# Nanobody interface with a Bacillus sigma 54-interacting transcriptional regulator

Target sequence: MAKQFTKNDQPVLITGEIGTGKSRFAQEMAHSFAAQASMKYIYCPIVDEVTLQEAFTHAANHVLYLDEVSAFSIPMQHQVIRFLEDSPATKIIASSSLSLEAMSVSSSFLPELFYRLNVLHIP

Starting nanobody (VHH): EVQLVESGGGLVQTGDSLRLSCAASGSTDDLWIMAWFRQAPGKQRELVARVNFYGTTLYADFAKVRFTISRDTAKQTVYLQMSSLRPEDTAVYYCAVQLTAGPYWGQGTQVTVSS

Co-folded model of the target and the binder:
């Protein structure tokens, strides 16, 4: 597990119900990926478009944890897509207690973002 | 480190108003967003309202008409004015903030609305 997740800059998607230790697991992965890099923690239900952009400015060359990414509005999901394109060196870890695949079918979550995040999936 | 202290909760009747406050102390230089969440018994915590550093607000659908969030930057305090309270508003209300380092949560204040 740690070897696969420390090999590259590909995003990681952690899924599971609230309370299953997703944030602790994300912190352990951040340490495994880069001991010197700090993890920037975004609680997605609380942030807006402006503060998300501010957070991205501070996240460059760090590990960025997007907790409950399903909470982002469609414009904010586009911001994440642009960040992934603009900052490929930043390690992205995302979590969701909701099925992003199901939300993609119902148009609540962009299929493009789901496919970009669902590269290294941890159920 | 940031500490959040909520106050203003209590027992009220349907139709009453109540004002919650939350004071932030400690390392508050980069408070990007201040927010209120609530958690009713047996339910998941849900956003009530948030306000960013520039004063831009967002409300959950159930709160849009009846609740008002405001922020006093000088006091690093966020308020939730709740009007026309209903029994379904009964919950523990949590103050939350997002800083560069991450989110922080208050201990919560109980709001109980009787019929």

The site runs from a target strand (Met39 to Tyr43), through Pro45, Ile46, Val47 and Asp48, to a helical face bearing Val50, Thr51, Glu54, Ala55 and His58. Numbering is sequential along each chain, not by an antibody scheme. Substituted residues are always the binder's, and the partners they touch are the target's. All structures and binding effects here are computed, not measured.

## The CDR loops along the strand and helix

The first design combines Y54R in CDR2 with Q98N in CDR3. Tyr54 rests on Val50, while Gln98 hydrogen-bonds to the backbone of Tyr41 and Tyr43 and lies against Ile46 and Val47. The predicted verdict is greatly reduced binding. Arg54 keeps Val50 and Asn98 keeps both bonds, but Asn98 loses Val47 and binder Phe37 leaves Tyr43 and Pro45. The shorter amide may shift how the nanobody sits.

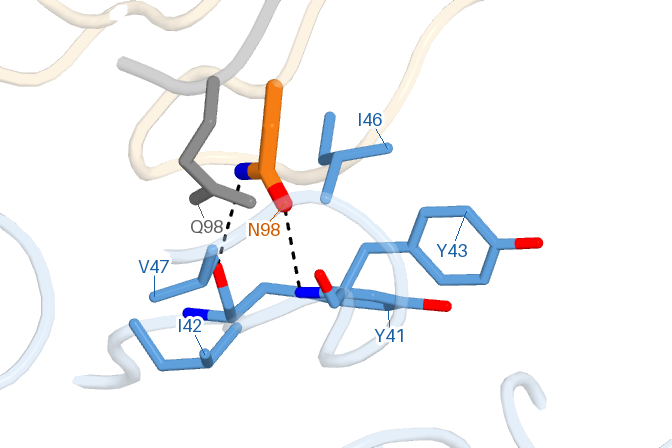
Q98N by target Tyr41, Tyr43 and Val47, with the old side chain gray, the new one orange and the target blue. Here and below, any dashes link polar atoms that lie close in one sampled model; the text counts only contacts that most of the models share.

I33W and P103F replace CDR1's Ile33, which touches Ile46, Val47 and Thr51, and CDR3's Pro103, which lies on Tyr41 and Tyr43. Modelled association seems to deteriorate sharply. No reliable binding arrangement emerges, perhaps because one or both aromatics are too large.

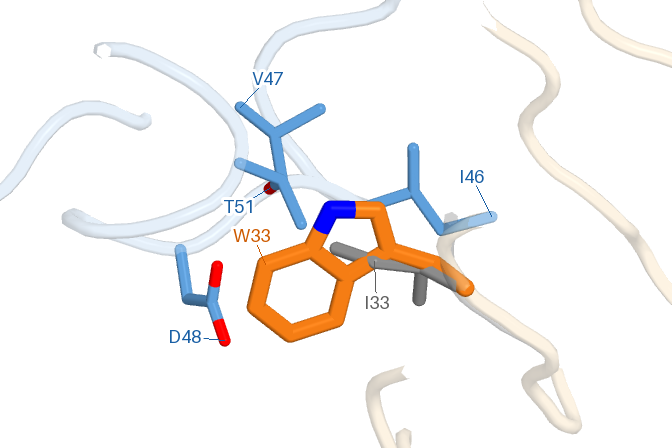
I33W overlaid on the working design's pose, near target Ile46, Val47 and Thr51.

Q98G removes the side chain that bonds to the target strand, and A101M lengthens a CDR3 residue that grazes Tyr41. This design is predicted to fall far behind the working design. Its placement is uncertain, and glycine's inability to supply the glutamine's bonds is a plausible cause.

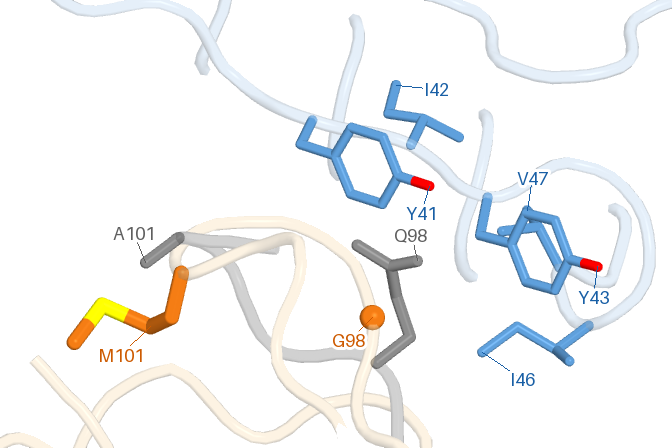
Q98G and A101M near target Tyr41, Tyr43 and Ile46.

I33V trims the side chain on Ile46, Val47 and Thr51, while P103L replaces the ring on the two tyrosines. The complex is expected to form less readily. Leu103 keeps both tyrosines, but Val33 loses Val47, binder Ala35 leaves Ile46, and binder Arg50 trades its bond to the Val47 backbone for a salt bridge with Asp48. Either looser packing or a less rigid CDR3 could be responsible.

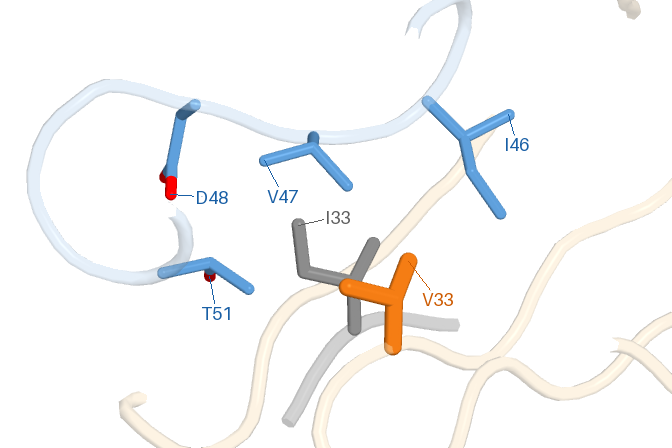
I33V beside target Ile46, Val47 and Thr51.

A96E and G102L enlarge CDR3 residues that only brush Ile46 and Tyr41, respectively. The pair appears highly detrimental to predicted binding. The model finds no dependable pose, possibly because a charge suits hydrophobic Ile46 poorly or because leucine crowds the loop.

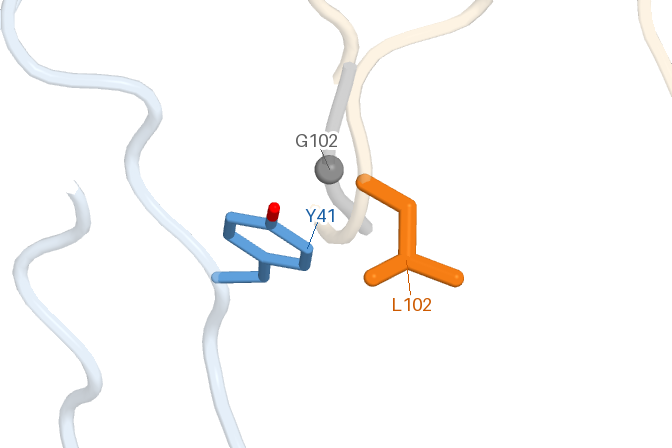
G102L overlaid on the working design's pose, near target Tyr41.

W32F shrinks the CDR1 ring covering Thr51, Glu54, Ala55 and His58, and G102W adds a ring near Tyr41. The variant is predicted to be far less able to bind. Its position is unresolved, and either reduced helix coverage or bulk at 102 might explain the loss.

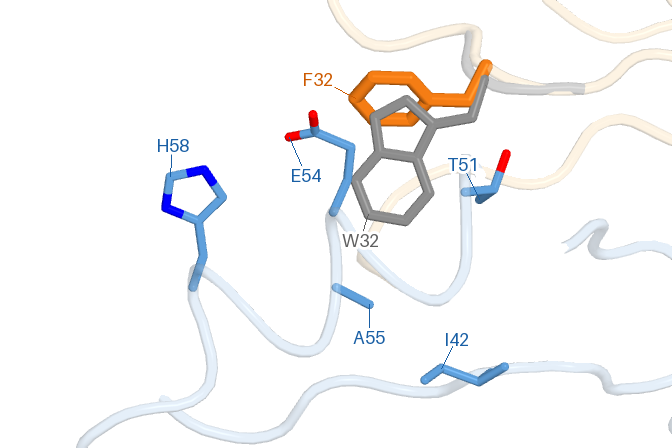
W32F against target Thr51, Glu54, Ala55 and His58.

I33R puts a charge at the contact with Ile46, Val47 and Thr51, while P103G removes the ring on Tyr41 and Tyr43. The computed verdict is much weaker binding. No convincing complex results. Arginine probably suits this largely nonpolar patch badly, and glycine may loosen CDR3.

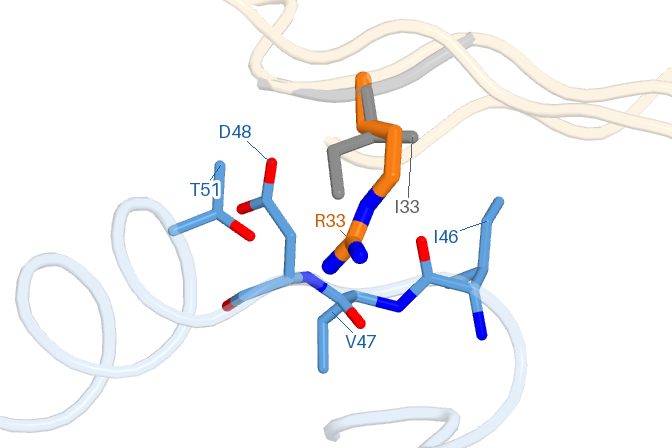
I33R overlaid on the working design's pose, near target Ile46, Val47 and Thr51.

## The edges of the site and its center

Y54R returns at the Val50 contact, now with T100S, which alters a CDR3 residue resting on His58. Predicted association improves, and this becomes the working design. Arg54 still meets Val50, Ser100 leaves His58 and just reaches Lys40, and binder Gln98 gains Ile42. CDR3 may settle closer to the strand, though neither substitution can be credited alone. The result also points to Q98N as the likelier liability in the first design.

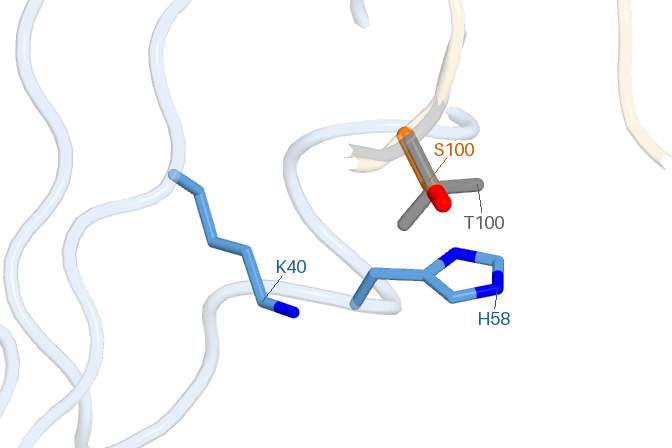
T100S with target Lys40 and His58.

A96K changes the alanine skimming Ile46, and P103L again replaces the proline on the tyrosines. The design is predicted to underperform the working design by a wide margin. Leu103 holds both rings, but Lys96 finds no lasting partner, and binder Ile33, Ala35 and Phe37 lose Val47, Ile46 and Tyr43, respectively. A long, charged side chain may disturb this hydrophobic center.

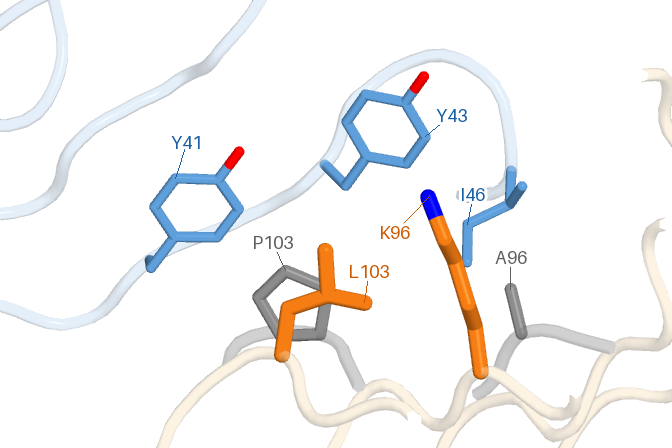
P103L and A96K near target Tyr41, Tyr43 and Ile46.

I33L reshapes the contact with Ile46, Val47 and Thr51, and Q98Y replaces the glutamine bonded to the strand. The modelled complex forms far less readily. It has no well-defined pose, plausibly because tyrosine cannot reproduce the amide's two backbone bonds.

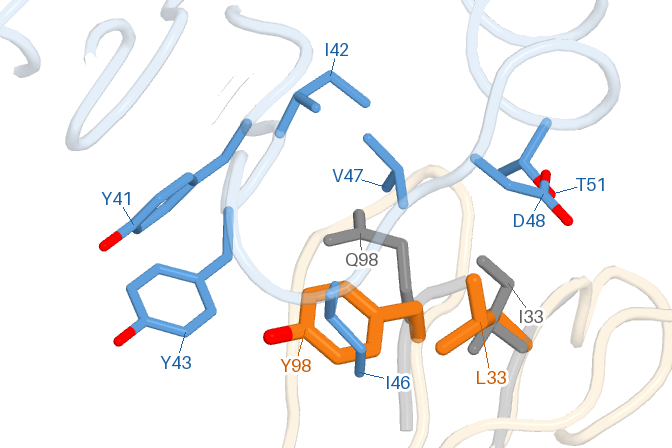
Q98Y and I33L overlaid on the working design's pose, around target Tyr41, Tyr43, Ile46 and Val47.

## CDR2 and the Pro45 to Asp48 segment

R50Y comes with V97E. Arg50 hydrogen-bonds to the backbone of Pro45, Ile46 and Val47 and lies against Asp48, whereas Val97 has only a glancing contact with Ile46. The pair appears severely detrimental to computed binding. The nanobody cannot be placed reliably. Tyrosine lacks arginine's several hydrogen-bond donors, and a glutamate at 97 may unsettle the base of CDR3.

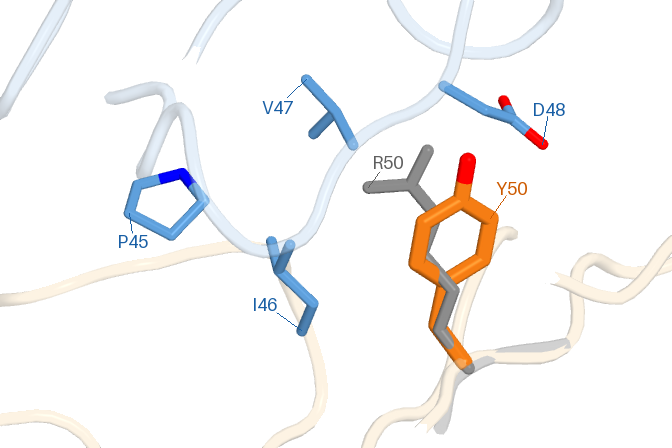
R50Y overlaid on the working design's pose, beside target Pro45 to Asp48.

R54K alters the Val50 contact, and Q98K replaces the amide bonded to Tyr41 and Tyr43. The variant is expected to be much less able to bind. No clear pose appears. An amide both donates and accepts hydrogen bonds, whereas lysine only donates, which may matter against exposed backbone.

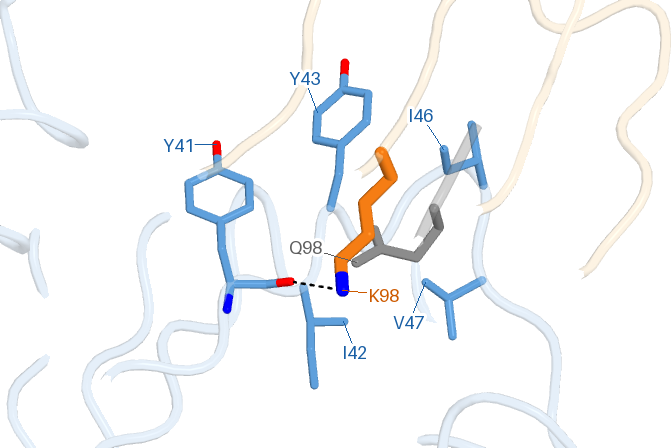
Q98K near target Tyr41, Ile42 and Tyr43.

R50I replaces the arginine holding the Pro45 to Val47 backbone, and G102D adds an acid at the light Tyr41 contact. The predicted verdict is a large drop in binding. The geometry is uncertain, but an isoleucine side chain can make none of the arginine's bonds.

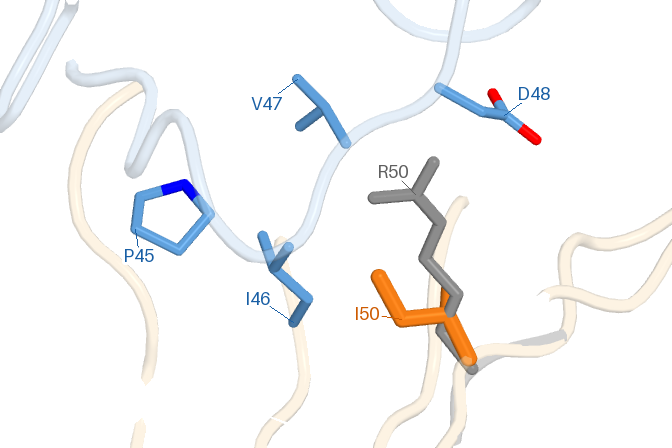
R50I overlaid on the working design's pose, near target Pro45, Ile46 and Val47.

R50I removes those same bonds again, this time alongside R54W at the Val50 contact. Predicted association deteriorates steeply. Once more no trustworthy pose emerges, and similar losses with different companion substitutions suggest that Arg50 is an anchor.

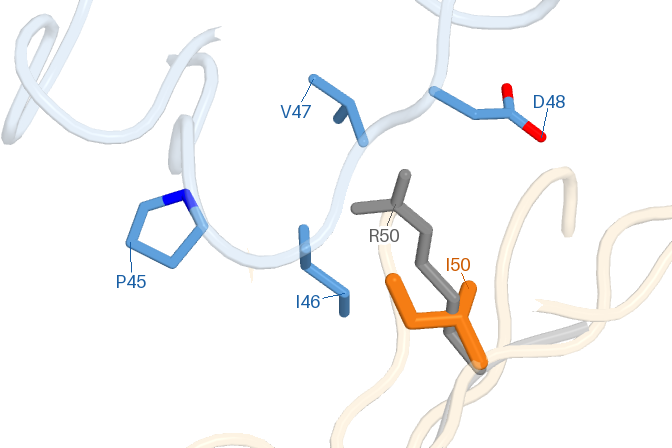
R50I overlaid on the working design's pose, facing target Ile46, Val47 and Asp48.

## CDR1 packing and CDR3 beside Tyr41

I33V shortens the residue on Ile46, Val47 and Thr51, and G102A adds a methyl where glycine grazes Tyr41. The design is predicted to outperform the working design and takes its place. Val33 keeps Ile46 and Thr51, and Ala102 still only brushes Tyr41, but binder Ala101 gains a backbone-to-backbone hydrogen bond with that tyrosine. Alanine may steady the loop against the strand, although its effect is not separated from the valine's.

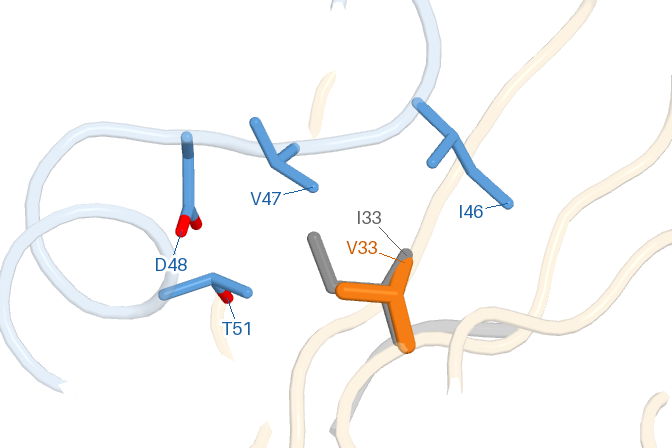
I33V with target Ile46, Val47 and Thr51.

T56S changes a CDR2 residue with no lasting target contact, while Q98N shortens the glutamine that bonds to the strand and touches Ile42, Ile46 and Val47. The complex is computed to form much less readily. Ser56 just reaches Asp48. Asn98 retains its bonds but loses all three packing partners, and binder Ala101's bond to Tyr41 gives way to one from Ser100. Side-chain length probably matters as much as the amide.

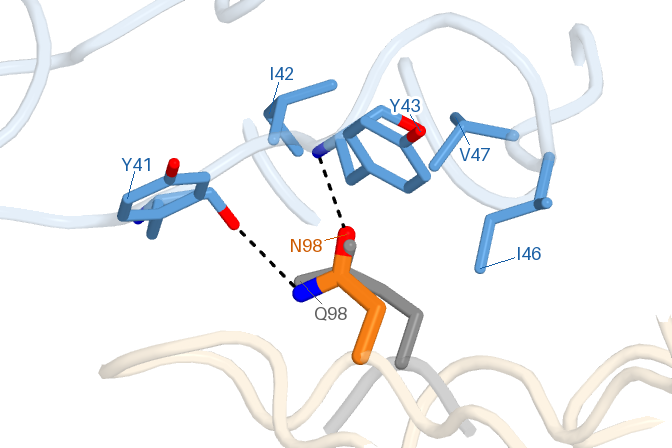
Q98N among target Tyr41, Ile42, Tyr43, Ile46 and Val47.

A101T alters the residue whose backbone pairs with Tyr41, and P103L replaces the proline on Tyr41 and Tyr43. The pair appears detrimental to predicted binding. Leu103 keeps both rings, but Thr101 loses the backbone bond and only skims Met39, Lys40 and Tyr41. Binder Arg50 exchanges its bonds to Pro45 and Val47 for a salt bridge with Asp48. Branching at 101 or the missing proline may pull CDR3 out of line.

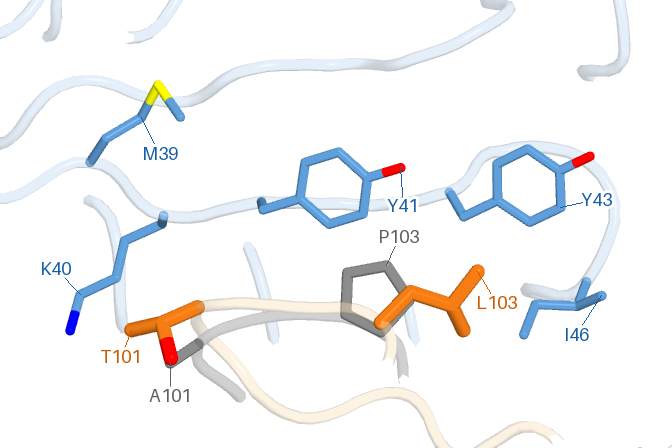
P103L and A101T along target Met39, Lys40, Tyr41 and Tyr43.

## What the target asks of a binder

The best design carries I33V, Y54R, T100S and G102A. It is predicted to bind better than the start, with a confidently modelled interface.

Final sequence: EVQLVESGGGLVQTGDSLRLSCAASGSTDDLWVMAWFRQAPGKQRELVARVNFRGTTLYADFAKVRFTISRDTAKQTVYLQMSSLRPEDTAVYYCAVQLSAAPYWGQGTQVTVSS

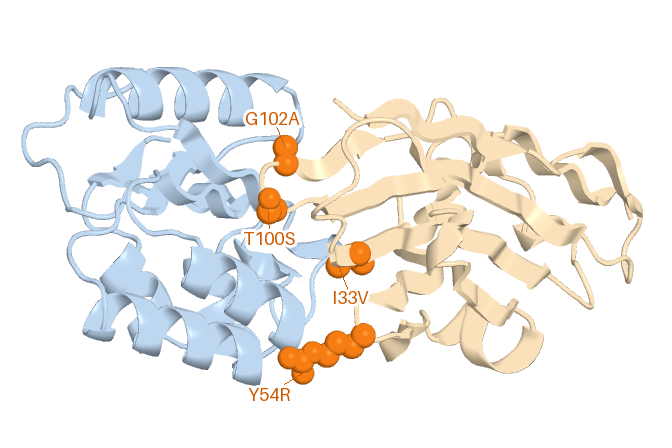
The whole final complex, with the target pale blue, the binder pale orange and the side chains that differ from the start as orange spheres.

Substitutions are only tested in pairs, so preferences at single positions are inferences. The predictions favor a binder that reaches the target's exposed backbone: Gln98 and the main chain of Ala101 at the strand, and Arg50 at Pro45 to Val47. Around these bonds they favor compact hydrophobic residues (Val33 and Ala35) on target Ile46, and rings (Phe37, Pro103 and Trp105) on the target's tyrosines. Binder Trp32 covers the helix, Phe53 and Arg54 meet target Val50, and Asn52 bonds to target Asp48. Small side chains suit binder positions 100 to 102.

The predictions disfavor designs that replace Arg50, Gln98 or Pro103, put bulk or charge at 33 or 102, or add charge at 96 or 97. A salt bridge from binder Arg50 to target Asp48 arises only in designs predicted to bind less well, so it seems a poor trade for backbone bonds and close packing.